Target, cobalt-precorrin-5B (C(1))-methyltransferase from a Gammaproteobacteria bacterium, possibly a single domain of it: MPIPRLSLVGGFGKISKLAAGHLDLHSRHSRVDLPLLAVEAAALGADAILQEAMRAANTSQQALALAHAAGLPLGERICMMARDQALTIVPPAVTVEVWAIDREGQPVGYAGFAHGIVKLNHEGNNDGDE

Starting nanobody, numbered sequentially along the chain rather than by an antibody scheme: DVQLQASGGGSVQAGGSLRLSCVASQNISDFLIMGWYRQVPGSQRERVALIVNENPFYAGSVEGRFTISRDNAKNSIYLQMNNLKPEDSAVYYCRADNGGSYWGQGTQVTVSS

A model of the two together, with the target as the first chain:
């Protein structure tokens, strides 16, 4: 029986690893790519001070807090990138949404349900909340 | 609600020093991100210095001249401003972030040549 929808929910650190293309999300040895977070924040308008602070952060949650304090929607951008990565590996019939949460379980980013690009058929009839 | 009170501004000649203080109404040990900003009338407020936990960062125009610090026991952050230049003249605002953003009322710094 196919699962037409998949919800990925994870701490921002794990979602950031997925967004960077690190598909082994359970490895404790893979590191969050803080330079990637700083690059994505720069694309959203981060100044040089903010980019430097993000690269020097101790954790992905600290880097995220820096971007959000500046009003940059980094959580949503990273969730969109993670959704795109997930769409490369799920069956074509599956739509994916991604939630990033903080240590207290509060949402810090969201990307709504979407299909993979290689699906050119009509299977999108039930994906109306994107 | 967090209240921030900025002080220590004044008039000084170029090359002089000032120390700005910002006192919070709550314990600042829980604030990860604090900073100093400045604004010249008619311009956008710009970031001057940022302290993330204990790690300071500076705008290029003030690096080497300004030092941000925090004193959790006094619920305060500081900006030591040395070798001041006329282009440093502005209203200086402190800021703290803990999920919301809180601003001080500002303190005027005027540097004359």

The site was a mostly helical surface of the target, rich in alanine and other aliphatic residues. From the nanobody's CDR2, L50 and A59 lay against target I49, F57 covered target E52, A53 and A56, and V52 met target Q62 and L66. From CDR1, L32 rested on target Q62, and I33 on target A65 and L66. CDR3 reached target A69, with D97 against it and R95 hydrogen-bonded to its backbone, while framework R47 touched target I49 and formed a salt bridge with target D47.

All structures and changes in binding described here came from computation, not experiment. Each design was built on, and compared with, the template, meaning the best-ranked sequence up to that point. Substitutions always refer to the nanobody.

The first design, L32I/N55K/F57Y, ranked worse than the starting sequence. In the template, L32 lay on target Q62 and F57 on target E52, A53 and A56, while N55 had no consistent partner. The design moved a branch closer to the backbone at 32, added a positive charge at 55 and put a hydroxyl on the ring at 57. It could not be placed reliably on the target, so no single substitution could be blamed.

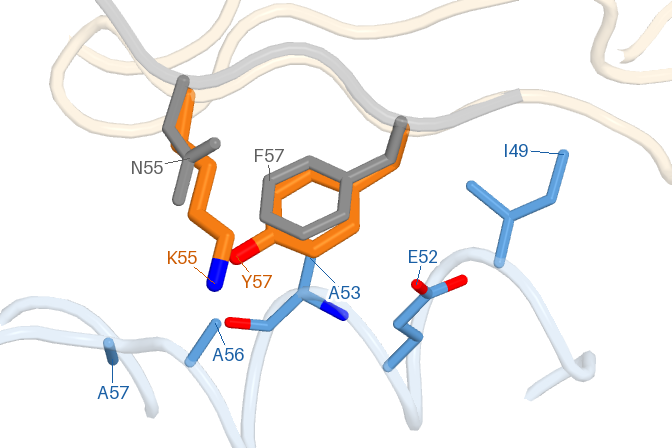
F57Y and N55K, with the variant laid onto the earlier pose near target I49, E52, A53, A56 and A57; old side chains are gray, new ones orange and target residues blue. Dashes in these pictures mark polar contacts in a single prediction; the discussion ignores those that don't recur across predictions.

N55K on its own was predicted to be harmful. The CDR2 asparagine had made no lasting contact with the target, yet with lysine in its place the complex had no dependable pose. The contacts did not explain the loss, and the starting sequence remained the template.

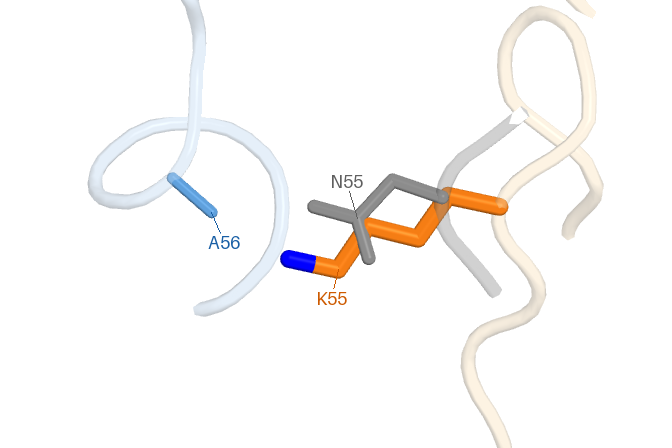
N55K beside target A56.

With G100N, computed binding went up. Neither the glycine nor the asparagine at this CDR3 position held a contact with the target. Replacing glycine narrows the conformations a backbone can adopt, so the loop may have been steadied, but that was only an inference. G100N entered the template.

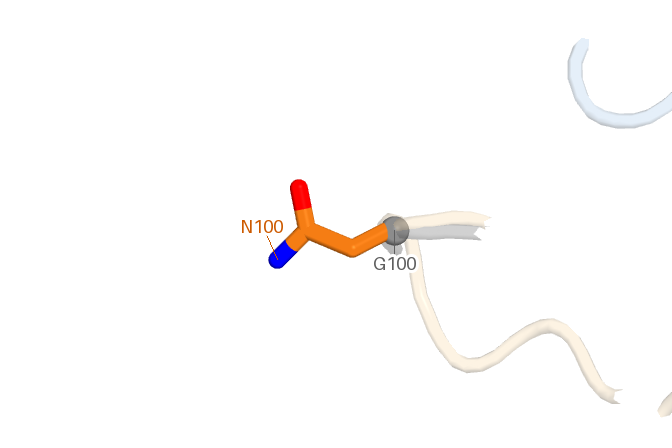
G100N, with no target residue close enough to be drawn.

I33D/L50Y/Y58F was a far poorer predicted binder and was dropped. I33 had covered target A65 and L66, nanobody L50 had lain on target I49, and Y58 had only grazed that same isoleucine. No reliable pose emerged for the variant. A carboxylate facing nonpolar side chains would be costly to bury, and a tyrosine might not fit where leucine did, but these possibilities were not tested separately.

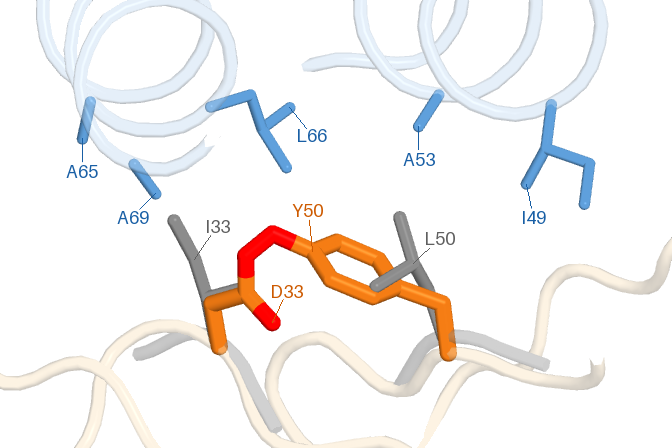
I33D and L50Y, with the variant laid onto the earlier pose near target I49, A53, A65, L66 and A69.

D97E ranked far better and was carried forward. The CDR3 aspartate had sat against target A69, whereas the glutamate, longer by a methylene, only brushed target A69 and A70. The contacts around it changed as well: nanobody L32 gained packing on target A65, L66 and A69, while I33 left target A65 and R95 lost its hydrogen bond to the A69 backbone. The longer side chain may have moved its charge clear of a nonpolar patch and let CDR1 settle there. The predicted benefit thus seemed to come from the rearranged interface more than from any bond made by E97.

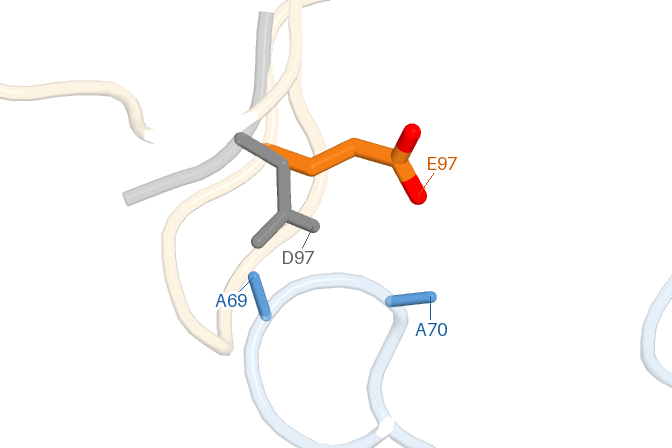
D97E near target A69 and A70, with the old binder laid onto the new pose.

Computed binding went down with L32I/N53F/N55K, and the template was kept. Where L32 had spanned target A65, L66 and A69, isoleucine reached only A69. In CDR2, F53 found no regular partner, just as the asparagine had found none, and K55 came only fleetingly near target A56 and N58. Nanobody L50 also lost its contact with target L50. Thinner nonpolar packing with little to replace it was a plausible cause.

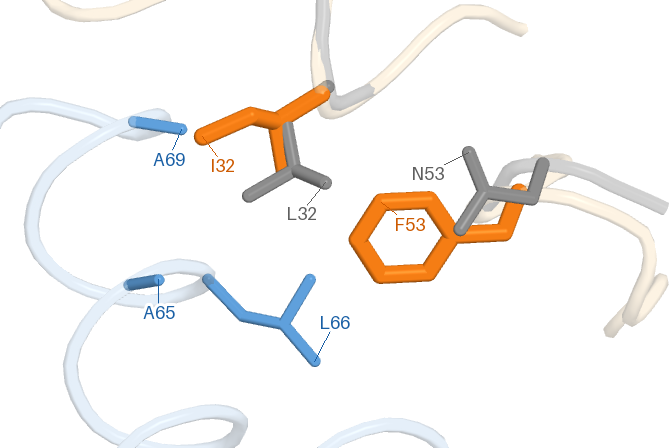
L32I and N53F near target A65, L66 and A69.

L32F/L50F/F57V was predicted to be very harmful and went no further. It altered the nanobody's leucine on target A65, L66 and A69, its leucine on target I49 and L50, and its ring on target E52, A53 and A56. The variant had no trustworthy placement. The new rings may have crowded their sites, or the short valine may have left the alanines uncovered.

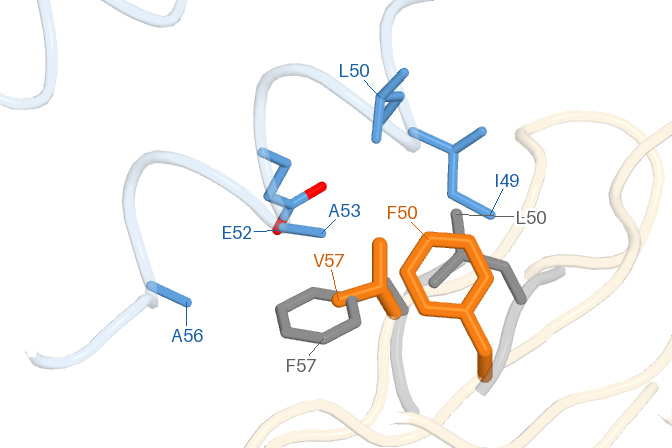
F57V and L50F near target I49, L50, E52, A53 and A56.

F57Y alone ranked far worse, leaving the template unchanged. The phenylalanine had lain across target E52, A53 and A56, but the tyrosine held no consistent contact, and the nanobody shifted on the target. Alanines on a helix offer a shallow nonpolar surface that suits a plain ring. The added hydroxyl may have been hard to accommodate there without a hydrogen-bonding partner.

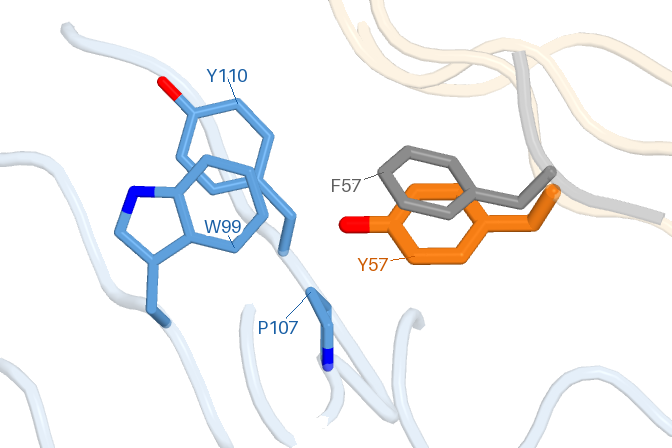
F57Y with target W99, P107 and Y110, the old binder laid onto the new pose.

F57H was a much poorer predicted binder and was set aside. Histidine kept a flat ring at the position facing target E52, A53 and A56, but a smaller and more polar one, and the complex could not be modelled with confidence. Together with the tyrosine result, this suggested that an aromatic ring was not enough and that its nonpolar character mattered.

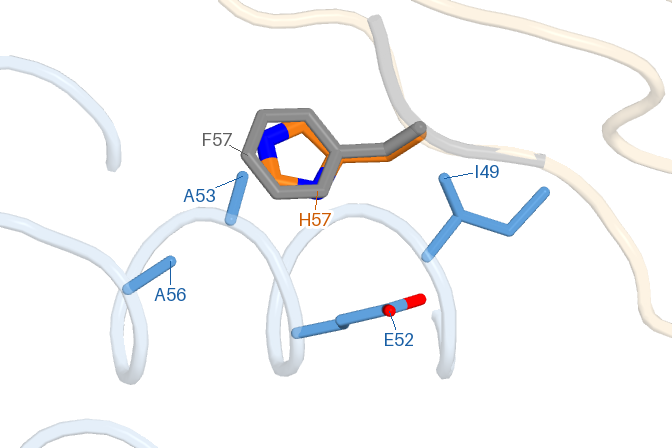
F57H, with the variant laid onto the earlier pose near target I49, E52, A53 and A56.

For L50Q/F57W/N98K, computed binding fell sharply. The nanobody took up a different pose, in which Q50 hydrogen-bonded to the backbone of target A43 and W57 lay against that residue. These contacts replaced the packing of nanobody L50 on target I49 and L50, and of F57 on target E52, A53 and A56. In CDR3, K98 lacked even the faint touch that N98 had made on target A69. The new contacts apparently did not compensate for leaving the original patch, and none of the substitutions was retained.

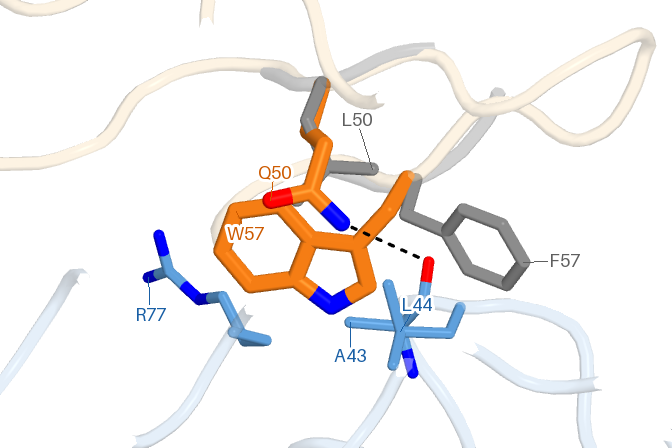
L50Q and F57W near target A43, L44 and R77, with the old binder laid onto the new pose.

V52A/N53F/N55K ranked better and became the template. V52 had rested on target L66, which the alanine now hardly reached. In exchange, F53 packed on target Q62 and L66, and K55 hydrogen-bonded to target N58 and to the backbone of target A56, where neither asparagine had been engaged. A lysine amine is well suited to such carbonyl-bearing partners at a helix end.

The same N53F/N55K pair had ranked worse when accompanied by L32I and with valine still at 52. The smaller alanine may have made room for the ring on target L66, though keeping L32 could also account for the difference. Since N55K alone had been predicted to harm the starting sequence, the credit belonged to the combination.

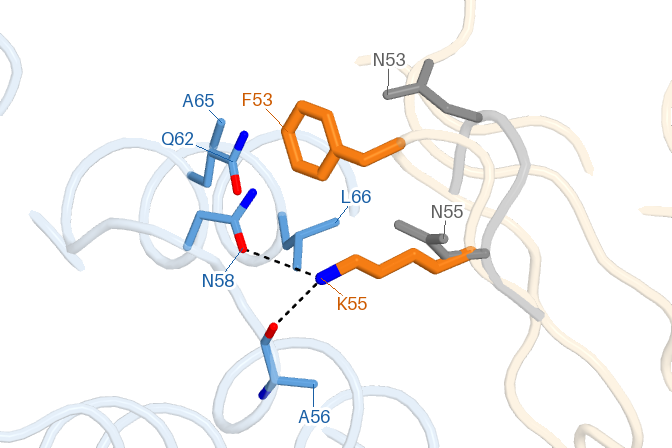
N53F and N55K near target A56, N58, Q62, A65 and L66.

F57Y/N98K/G99W was predicted to do substantial harm and was not adopted. This time Y57 stayed on target E52, A53 and A56, and K98 grazed target A69 as N98 had. W99 preserved the backbone-to-backbone hydrogen bond that G99 made with target A69 and added packing on target H68. The only contact lost was between nanobody L50 and target L50, which hardly explained so large a drop. The result agreed with the earlier predicted cost of F57Y, but the CDR3 substitutions could have contributed.

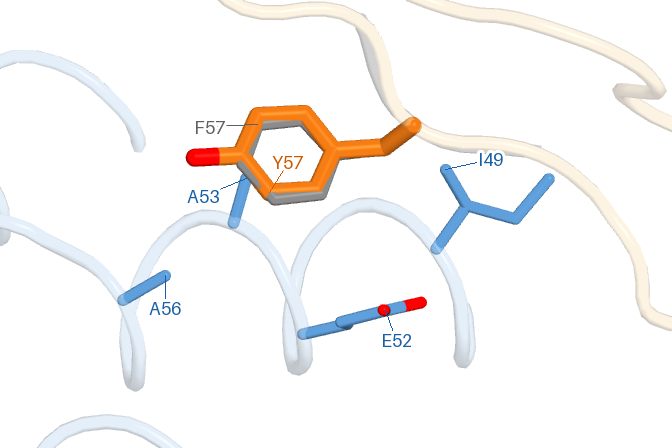
F57Y near target I49, E52, A53 and A56.

L50I/F53Y/F57R ranked far below the template, which stayed in place. The original side chains had covered target I49 and L50, target Q62 and L66, and target E52, A53 and A56, respectively. After the change no credible pose was found. Although target E52 might look like a partner for arginine, the neighbouring alanines offer nothing to a charge. Disturbing so much of the CDR2 packing at once left the individual effects unresolved.

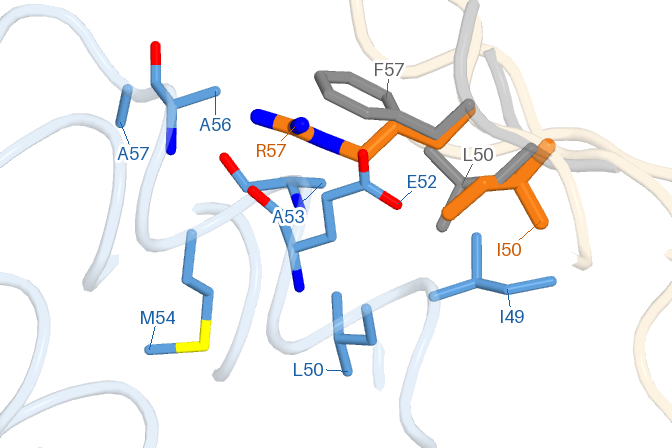
F57R and L50I, with the variant laid onto the earlier pose near target I49, L50, E52, A53, M54, A56 and A57.

With F53V, computed binding dropped steeply, and the phenylalanine was kept. Its ring had bridged target Q62 and L66, and the valine variant had no well-defined pose. Valine is nonpolar but short, and probably could not reach that surface. Earlier templates had managed with asparagine here, so the dependence on F53 may have arisen once V52A reduced the neighbouring contact with target L66.

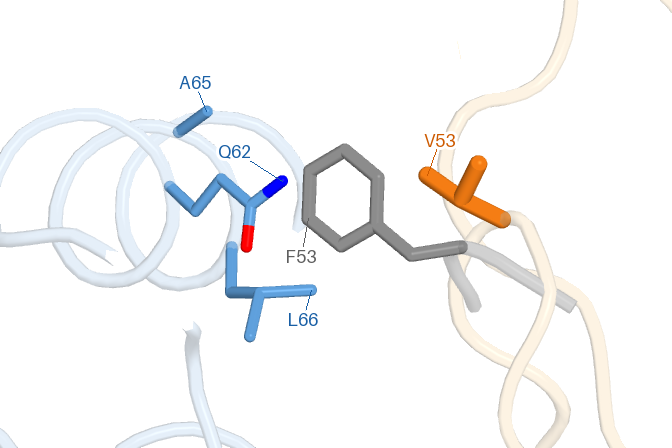
F53V near target Q62, A65 and L66.

L32I/I33L/A52Y was a far poorer predicted binder and was discarded. As before, I32 touched only target A69 and gave up the leucine's contacts with A65 and L66. L33 added target A70 to the L66 and A69 that isoleucine had covered, and Y52 packed on target L66, which alanine had scarcely met. However, the pose shifted and F53 came away from target Q62 and L66. This fitted the idea that a bulky residue at 52 competes with F53, without isolating it as the cause.

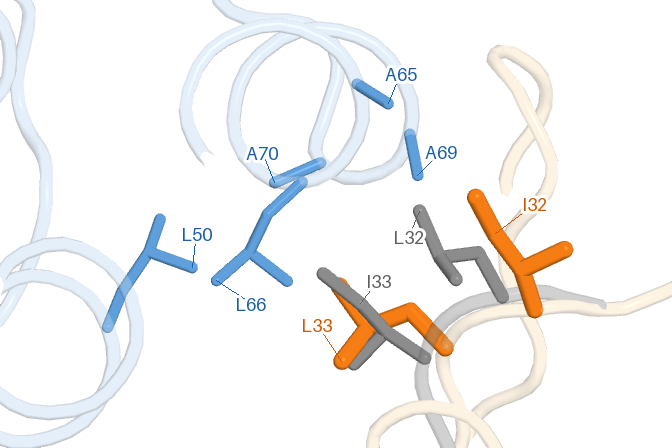
I33L and L32I near target L50, A65, L66, A69 and A70.

The best design overall carried V52A/N53F/N55K/D97E/G100N. It ranked far better than the start, and its interface was predicted with confidence.

Final nanobody: DVQLQASGGGSVQAGGSLRLSCVASQNISDFLIMGWYRQVPGSQRERVALIAFEKPFYAGSVEGRFTISRDNAKNSIYLQMNNLKPEDSAVYYCRAENGNSYWGQGTQVTVSS

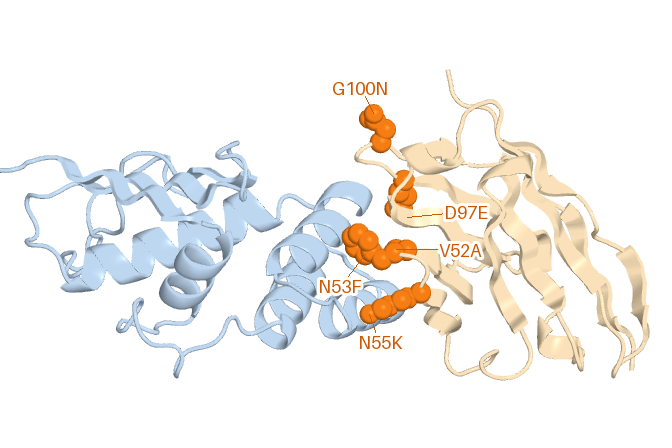
The whole final complex, with the target pale blue, the binder pale orange and the side chains that differ from the start as orange spheres.

The predictions favored a binder that covers this target's helices with closely fitted nonpolar side chains. That meant phenylalanine at 57 on target E52, A53 and A56, and phenylalanine at 53 on target Q62 and L66, with a small residue beside it at 52. It also meant leucine at 32 on target A65, L66 and A69, isoleucine at 33 on target L66 and A69, and leucine at 50 on target I49 and L50, although these positions were only ever varied in combination. Polar contacts completed the interface: R47 paired with target D47, the G99 backbone bonded to target A69, and K55, favored only alongside V52A/N53F, reached target N58 and the A56 backbone. In CDR3, glutamate was preferred to aspartate at 97 and asparagine to glycine at 100, despite little or no direct contact.

The clearest things to avoid, according to the predictions, were a more polar ring at 57 and a short side chain at 53 once 52 was alanine. Every design that replaced L32, I33, L50 or F57 ranked worse, and new contacts did not pay off when established packing was lost with them.